Designing an antibody Fv against a FeoC domain protein

The target is a transcriptional regulator HTH-type FeoC domain-containing protein from the PVC group.

Target sequence: MISQIKKLLRERGPLSLRDLSLHFAMDPDALEPVLKLLVDKQQATVTLVGCSSKGCDGCSCTSLADMMVYKLAA

Starting antibody, numbered sequentially along each chain: VH: QVQLVQSGAEVKKPGASVKVSCKASGYTSTNYLIHWVRQAPGQRLEWMGDILFSYGITGYNQKFKGRVTITRDTSASTAYMELSSLRSEDTAVYYCAREKSVDDVSWGQGTLVTVSS VL: DIVMTQSPLSLPVTPGEPASISCRSRQSLQDSSGNNLLAWYLQKPGQSPQLLIYKASDRLSGVPDRFSGSGSGTDFTLKISRVEAEDVGVYYCFQFLQLPYTFGGGTKLEIK

Backbone model:
């Protein structure tokens, strides 16, 4: 799973927890700990984006899953 | 059920600092926001800032930037708000609130901070 | 900062009668999906705020259906169809579209 997440982020760039949840058909609360492992190892970064900062096109700003955006670290 | 318990009331002199704690109890994930909101006597509620608990990522109201620091201790399930360089205008009840989603919000009981000379 | 203006500031109501509270924002509270990022809170005397309505019109579970929210963009209304003694307190509108999040000035509902 970790290698699949890295591949997806490499190919598509920054994705929200919601986007990743939909892609892998996993509950956001089940997926987030896996993503946190990547962030803790400095292999990915997470940003909390609001609707006014326009970090996601068409996002609903009603859930943390929509506002937590991941990308590969350099 | 999630319950937020805040530290007790404090009396401070101008120029001091105060650190208010907010402990979450019950079964919870660590993927949530803790907001800090204050209310001076007879005044509206005022959002001060928040923290994404699992990652420690903070957002601040610019009005308080430089004076407010929001932190957390994941092993204690506790968030903290520290306000420095206190003035009499900072006399207020300080609330924490836990947000998982816009429809899943819980509030602490509030902490009265009195700043007087 | 998004300025939130409420009216009236004080609202005395006879029990059993309706109440209506207005909230206006200086700019639209709609996100890119068309959701109105506006909530209504009640603060009963001596208590912490409690959420009643989110996304302008969605009632939180356990909130009586005599409470209803409406409006879009910059103009929002909270209605109580039949005021009860337990409804006494200060009502705040709250925007969570952009930082800093801001509250309205409050409307004090009282029984006359």
């Amino acid at each position: 799973m970790i290698s699949q997440i890295k591949k997806l982020l490499r190919e598509r760039g920054p994705l929200s927890l919601r986007d990743l949840s939909l892609h892998f058909a996993m509950d956001p609360d089940a997926l987030e700990p896996v993503l946190k492992l990547l962030v803790d190892k400095q292999q990915a970064t997470v940003t909390l984006v609001g609707c006014s900062s326009k970090g996601c096109d068409g996002c609903s700003c009603t859930s943390l899953a929509d506002m937590m955006v991941y990308k590969l670290a350099a | 059920q999630v319950q937020l318990v805040q530290s007790g009331a404090e009396v401070k002199k101008p120029g001091a600092s105060v650190k208010v704690s907010c402990k979450a109890s019950g079964y919870t994930s660590t993927n949530y926001l803790i907001h800090w909101v204050r209310q001076a006597p007879g005044q509206r509620l005022e959002w001060m800032g928040d923290i994404l608990f699992s990652y420690g990522i903070t957002g601040y109201n610019q009005k308080f930037k430089g004076r407010v620091t929001i932190t957390r201790d994941t092993s204690a399930s506790t968030a903290y708000m520290e306000l420095s360089s206190l003035r009499s205008e900072d006399t207020a009840v300080y609330y924490c609130a836990r947000e998982k989603s816009v429809d899943d919000v819980s509030w602490g009981q509030g902490t009265l901070v009195t700043v007087s000379s | 900062d998004i300025v939130m203006t409420q009216s009236p500031l004080s609202l005395p109501v006879t029990p059993g009668e309706p109440a209506s509270i207005s909230c206006r924002s200086r700019q639209s509270l709609q996100d890119s999906s068309g959701n109105n990022l506006l909530a209504w809170y009640l603060q009963k005397p001596g208590q912490s705020p409690q959420l009643l309505i989110y996304k302008a019109s969605d009632r939180l579970s356990g909130v009586p259906d005599r409470f209803s929210g409406s409006g879009s963009g910059t103009d929002f209304t909270l209605k109580i169809s039949r005021v009860e003694a337990e409804d006494v307190g200060v009502y705040y509108c709250f925007q969570f579209l952009q930082l800093p999040y801001t509250f309205g000035g409050g409307t004090k509902l009282e029984i006359k």

All structures and outcomes here come from comparing computed predictions, and none has been measured.

What happens with heavy-chain Asn31→Leu and Lys100→Arg, plus light-chain Asp31→Lys and Phe96→Gln? On the target, Asn31 meets Glu32 and Met68, Lys100 forms a salt bridge with Asp29, Asp31 hydrogen-bonds to the Cys61 backbone, and Phe96 grazes Cys61.

Predicted binding is improved, and this design becomes the parent, the base for further swaps. Leu31 keeps the old contacts and adds target Leu17, Pro28 and Leu64, a nonpolar patch that probably suits leucine. Arg100 retains the bridge and gains a backbone hydrogen bond with target Leu64. Lys31 bonds to the backbone of target Cys51 and Cys56, while Gln96 brushes Cys51. No swap can be credited alone.

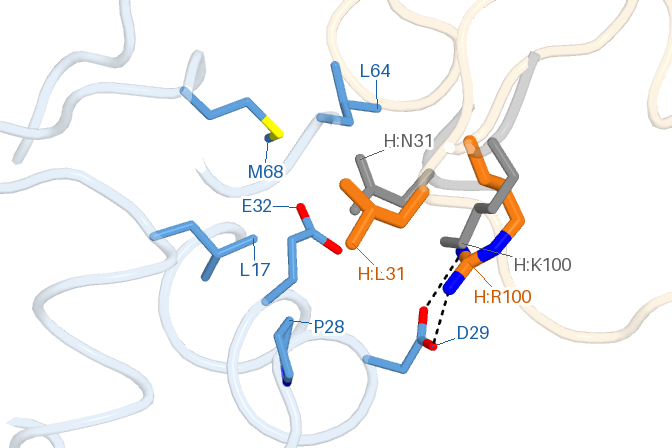
Heavy-chain Asn31→Leu and Lys100→Arg (old side chains gray, new orange) with target Leu17, Pro28, Asp29, Glu32, Leu64 and Met68 (blue). Dashes in these pictures mark polar contacts in a single prediction; the text counts only contacts that most of the models share.

How do heavy-chain Thr30→Gly and light-chain Leu37→Val fare? The original residues, in CDR-H1 and CDR-L1, only skim target Glu32 and Cys61, respectively.

The variant is predicted to bind far worse. Neither smaller residue holds a steady contact, and heavy-chain Ser29, Leu52 and Ser54 lose contacts too. The old side chains may help support the loops.

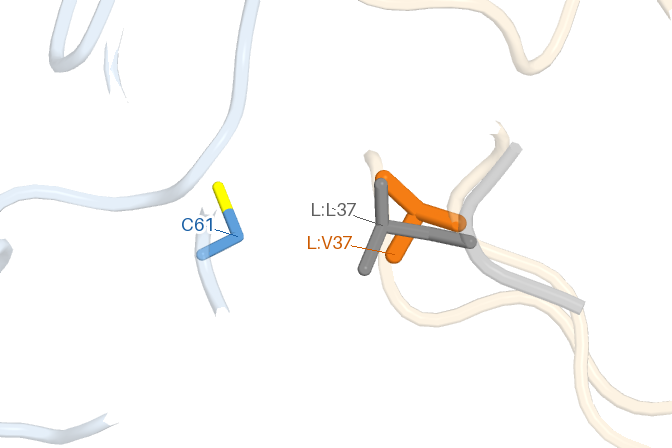
Light-chain Leu37→Val beside target Cys61.

What about heavy-chain Leu33→Tyr and Arg100→Tyr? Leu33 rests against target Leu64, while Arg100, in CDR-H3, holds target Asp29 and the Leu64 backbone.

The calculation strongly disfavors the pair. It finds no reliable bound arrangement, so new contacts cannot be read. Lost charge pairing and crowding by the rings are both plausible causes.

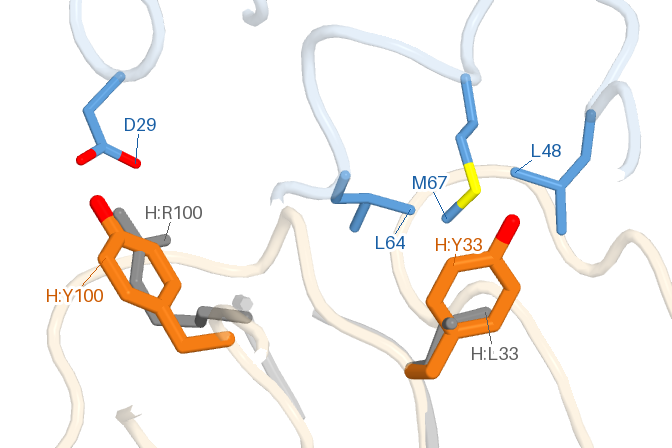
Heavy-chain Arg100→Tyr and Leu33→Tyr laid onto the parent's pose, with target Asp29, Leu48, Leu64 and Met67.

What follows from heavy-chain Val102→Leu and light-chain Leu97→Ile? Val102 lies against target Thr62 and shares a backbone hydrogen bond with it. Leu97, in CDR-L3, brushes target Cys51 and Ser52.

Predicted binding is reduced. Leu102 keeps the bond but loses the packing, and Ile97 has no lasting contact. Since both swaps stay hydrophobic, shape is the likely issue.

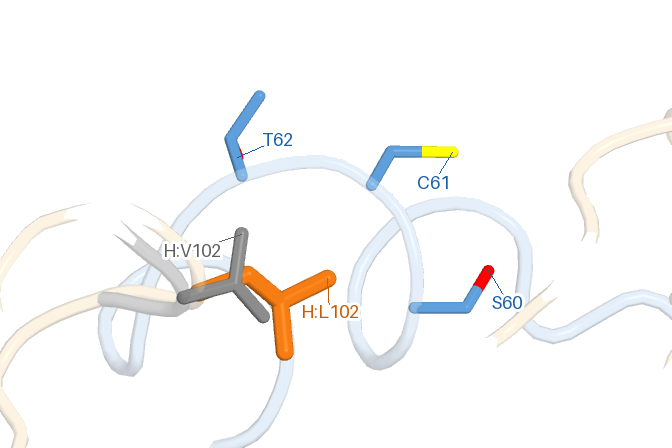
Heavy-chain Val102→Leu with target Ser60, Cys61 and Thr62.

How does CDR-H2 respond to heavy-chain Ser54→Met and Ile57→Val? Ser54 sits against target Lys36, and Ile57 just reaches target Val46.

These swaps are predicted to destabilize the complex greatly. Local contacts change little, but heavy-chain Ser29 and Arg100 both let go of target Asp29, and Arg100 loses its backbone bond. Those losses may explain the result, though how the swaps cause them is unclear.

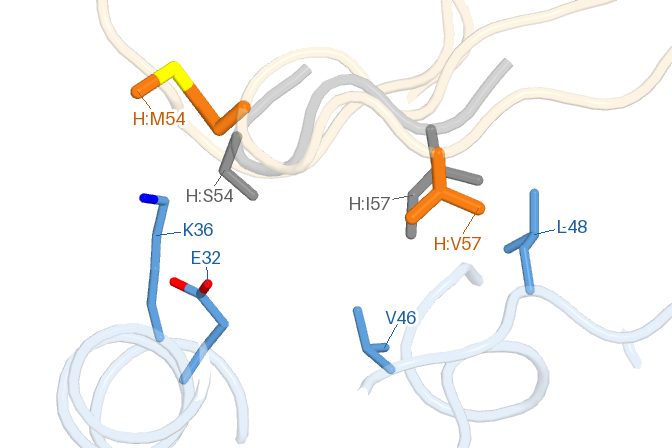
Heavy-chain Ser54→Met and Ile57→Val with target Glu32, Lys36, Val46 and Leu48.

What if heavy-chain Thr30→Ile, Leu31→Trp and Tyr55→Gln come together? Thr30 grazes target Glu32, and Leu31 covers the nonpolar patch. Tyr55, in CDR-H2, hydrogen-bonds to target Glu32 and Tyr70 and nestles among Lys36, Val39, Val46 and Met68, where helix meets strand.

The trial is predicted to be very damaging, and the antibody's placement becomes uncertain. Glutamine lacks tyrosine's broad ring, and tryptophan may be too large for the patch.

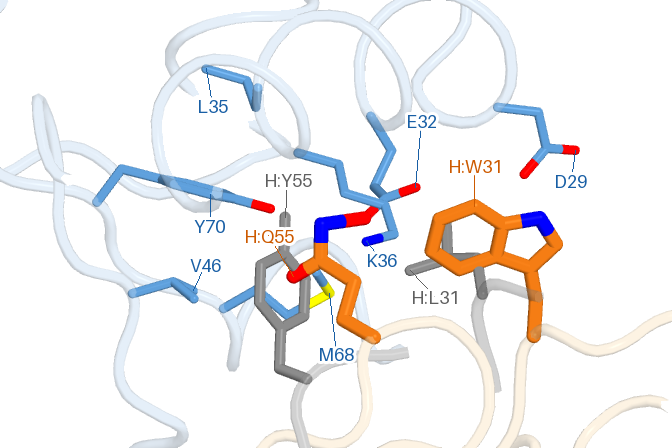
Heavy-chain Tyr55→Gln and Leu31→Trp with target Asp29, Glu32, Leu35, Lys36, Val46, Met68 and Tyr70.

What do heavy-chain Leu33→Met and light-chain Ser32→Lys do? Leu33 contacts target Leu64, and Ser32 hydrogen-bonds to the backbone of target Gly58.

This design is predicted to bind better and becomes the parent. Met33 spans target Leu48 and Leu64, Lys32 forms a salt bridge with target Asp57, and light-chain Lys31 shifts its packing to target Cys59, Ser60 and Cys61. Flexible hydrophobic reach and charge pairing could both contribute.

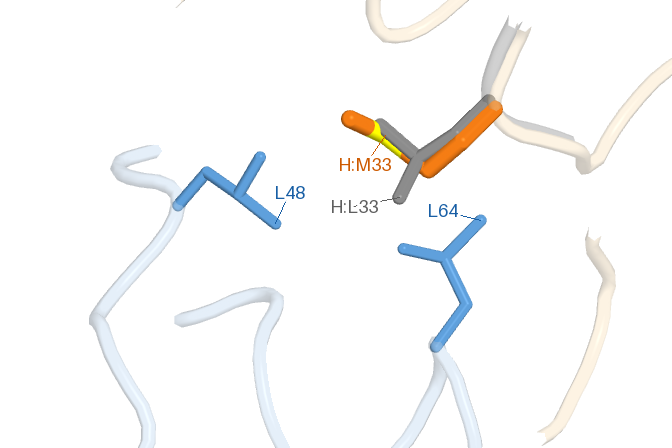
Heavy-chain Leu33→Met with target Leu48 and Leu64.

How do light-chain Lys32→His and Leu97→Ala compare with this parent? Lys32 pairs with target Asp57, and Leu97 now leans on target Cys51.

They are disfavored by the calculation. His32 only grazes Asp57, and Ala97 makes no steady contact. A mostly neutral histidine probably cannot replace lysine's charge, and alanine seems too short.

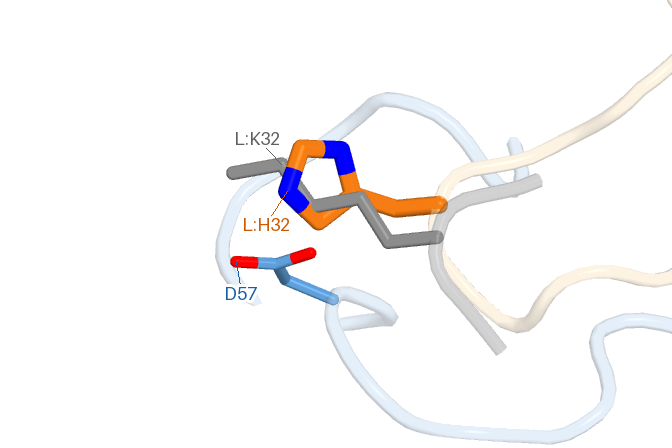
Light-chain Lys32→His beside target Asp57.

What comes of heavy-chain Ile57→Tyr and Val102→Gln with light-chain Asn35→Gln and Leu37→Trp? In that order, the old residues meet target Val46, Thr62, the Ser60 backbone and Cys51.

The variant is predicted to bind worse. All four positions keep their partners, while Gln102 adds a bond to the target's Cys61 backbone and Trp37 reaches target Met67. However, heavy-chain Leu31 loses target Glu32, and light-chain Lys31 loses target Cys56 and Cys59. The larger residues may gain contacts at their neighbors' expense.

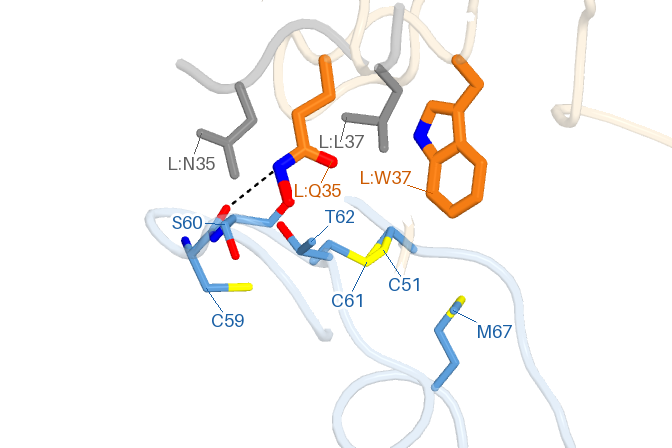
Light-chain Leu37→Trp and Asn35→Gln with target Cys51, Cys59, Ser60, Cys61, Thr62 and Met67.

What is the effect of heavy-chain Ser29→Ala, Leu52→Val and Tyr55→Asn? Ser29 hydrogen-bonds to target Asp29, Leu52 touches target Leu64 and Met68, and Tyr55 sits between helix and strand.

Predicted binding is sharply reduced. Ala29 cannot make the side-chain bond, Val52 meets target Leu48 and Leu64, and Asn55 merely skims target Val46 and Met68. Losing the tyrosine's bonds and packing is probably part of the cost.

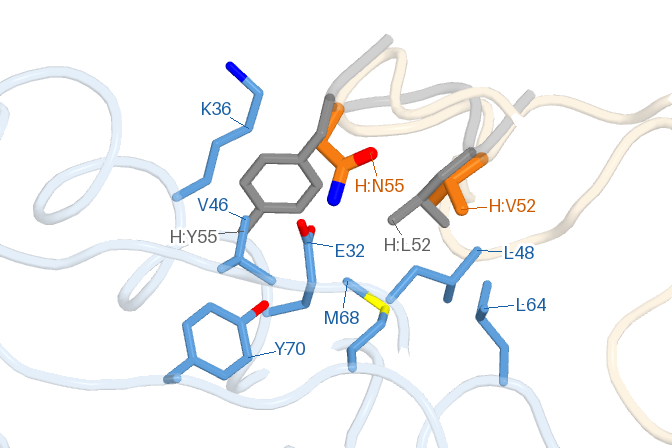
Heavy-chain Tyr55→Asn and Leu52→Val with target Glu32, Lys36, Val46, Leu48, Leu64, Met68 and Tyr70.

Where do heavy-chain Tyr32→Asn and Arg100→Met, with light-chain Leu97→Ile, lead? Tyr32 brushes target Leu64, Arg100 bonds to target Asp29 and Leu64, and Leu97 contacts target Cys51.

Together they are predicted to destabilize the complex severely. All three new residues make only glancing contact. Methionine is long but uncharged, and both of arginine's bonds vanish, suggesting that length alone is insufficient there.

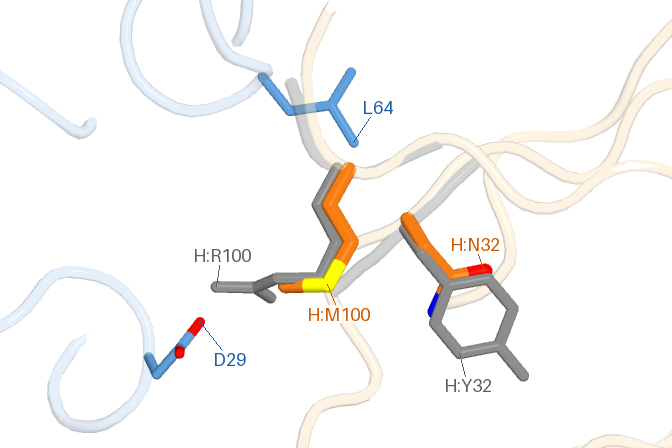
Heavy-chain Arg100→Met and Tyr32→Asn with target Asp29 and Leu64.

What about heavy-chain Met33→Leu, Tyr55→Trp, Ile57→Val and Ser101→Glu? On the target, Met33 covers Leu48 and Leu64, Tyr55 bonds to Glu32 and Tyr70, Ile57 meets Val46, and Ser101 meets Ser63.

This combination is strongly disfavored by the calculation, which yields no trustworthy complex. Tryptophan is bulkier than tyrosine and lacks its hydroxyl, but any of the swaps could contribute.

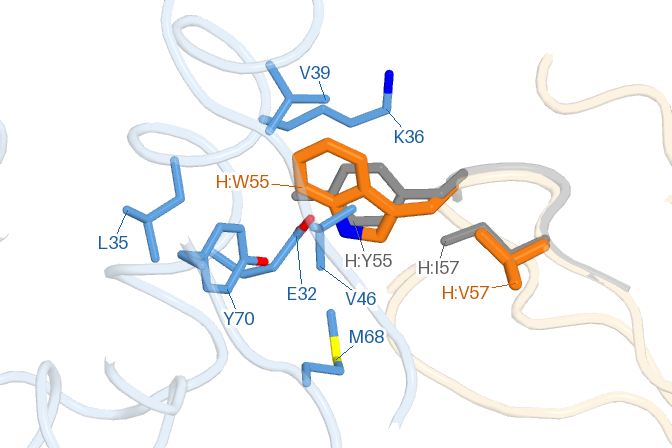
Heavy-chain Tyr55→Trp and Ile57→Val laid onto the parent's pose, with target Glu32, Leu35, Lys36, Val39, Val46, Met68 and Tyr70.

How do heavy-chain Phe53→Pro and Asp103→Glu fare with light-chain Gln98→Tyr? Neither heavy-chain residue touches the target consistently, and Gln98, in CDR-L3, grazes target Ser52.

The set is predicted to be advantageous and is carried into the parent. Tyr98 settles against Ser52, Glu103 brushes target Thr62, and Pro53 makes no steady contact. The ring's broader surface may help, and proline may reshape CDR-H2, where heavy-chain Ile57 now reaches target Leu48.

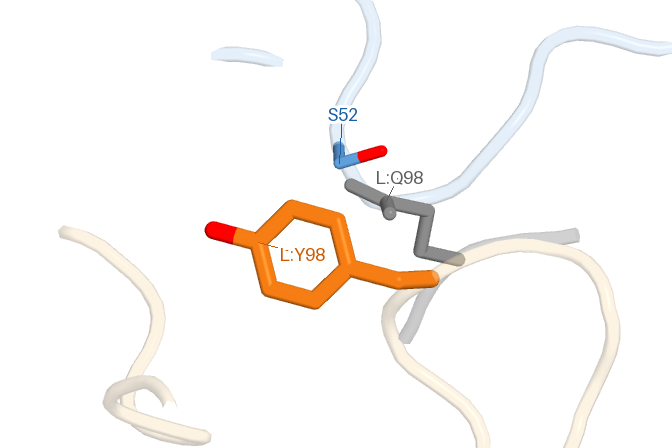
Light-chain Gln98→Tyr beside target Ser52.

What happens with heavy-chain Tyr55→His and Arg100→Ser, plus light-chain Lys32→Glu? Tyr55 bonds to target Glu32 and Tyr70, while Arg100 and Lys32 pair with target Asp29 and Asp57.

The design is predicted to bind far worse. His55 retains only the Glu32 bond and contact with target Val46. Both salt bridges disappear, and the new light-chain glutamate lies near target Asp57, where the like charges probably repel.

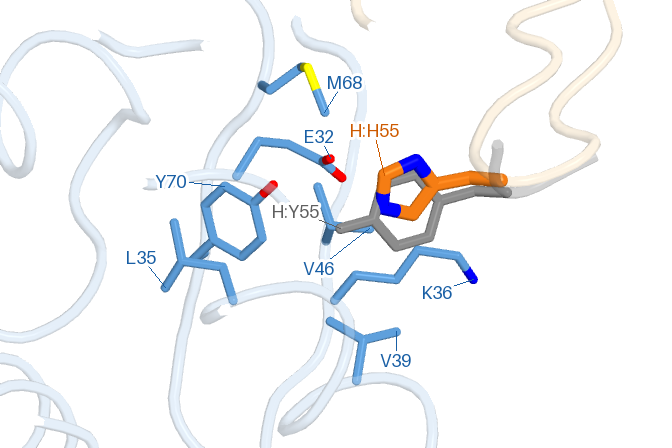
Heavy-chain Tyr55→His with target Glu32, Leu35, Lys36, Val39, Val46, Met68 and Tyr70.

What do heavy-chain Tyr55→Leu and light-chain Leu97→Gly change? Tyr55 spans the target's helix and strands, and Leu97 lies against target Cys51 and Ser52.

Predicted binding is greatly reduced. Leu55 touches only target Val46, and Gly97 holds no contact. Leucine seemingly cannot reproduce tyrosine's reach or hydrogen bonds, although the glycine may share the blame.

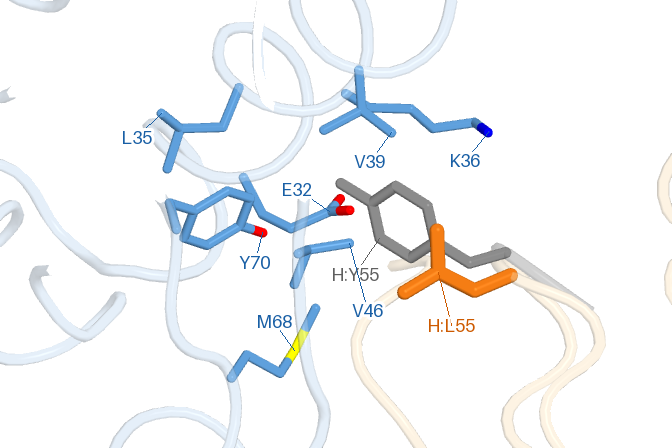
Heavy-chain Tyr55→Leu with target Glu32, Leu35, Lys36, Val39, Val46, Met68 and Tyr70.

Which design is best overall? It combines heavy-chain Asn31→Leu, Leu33→Met, Phe53→Pro, Lys100→Arg and Asp103→Glu with light-chain Asp31→Lys, Ser32→Lys, Phe96→Gln and Gln98→Tyr. It is predicted to bind far better than the start, with a confidently modelled interface.

Its sequence: VH: QVQLVQSGAEVKKPGASVKVSCKASGYTSTLYMIHWVRQAPGQRLEWMGDILPSYGITGYNQKFKGRVTITRDTSASTAYMELSSLRSEDTAVYYCARERSVEDVSWGQGTLVTVSS VL: DIVMTQSPLSLPVTPGEPASISCRSRQSLQKKSGNNLLAWYLQKPGQSPQLLIYKASDRLSGVPDRFSGSGSGTDFTLKISRVEAEDVGVYYCFQQLYLPYTFGGGTKLEIK

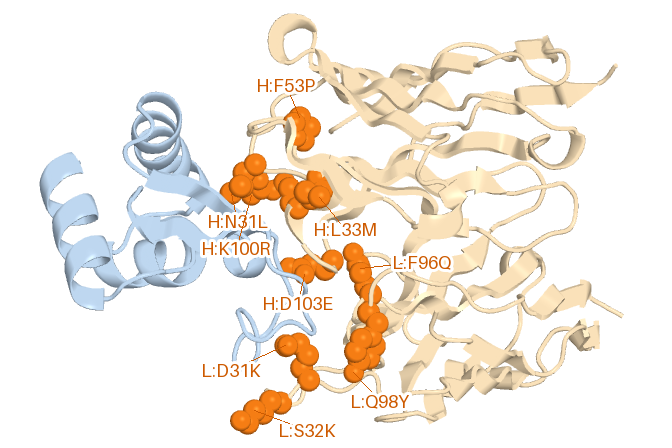
The whole final complex, target pale blue and antibody pale orange, with side chains that differ from the start as orange spheres.

What does this target want from a binder? Swaps always came in groups, so preferences at single positions are inferences. The predictions favor tyrosine at heavy-chain 55, combining broad packing with hydrogen bonds, and nonaromatic hydrophobic residues at heavy-chain 31 and 33, around target Leu64. They also favor positive charges facing the target's aspartates: heavy-chain Arg100 for Asp29 and light-chain Lys32 for Asp57. Along the target's cysteine-rich loop, they favor hydrogen bonds to its backbone from light-chain Lys31 and heavy-chain Val102, with packing from light-chain Leu97 and Tyr98.

The calculation disfavors every trial that replaces heavy-chain Tyr55 or Arg100, or light-chain Lys32 or Leu97. It also argues against placing an acid beside target Asp57, adding bulk that disturbs neighboring contacts, or trimming a side chain just because it hardly meets the target.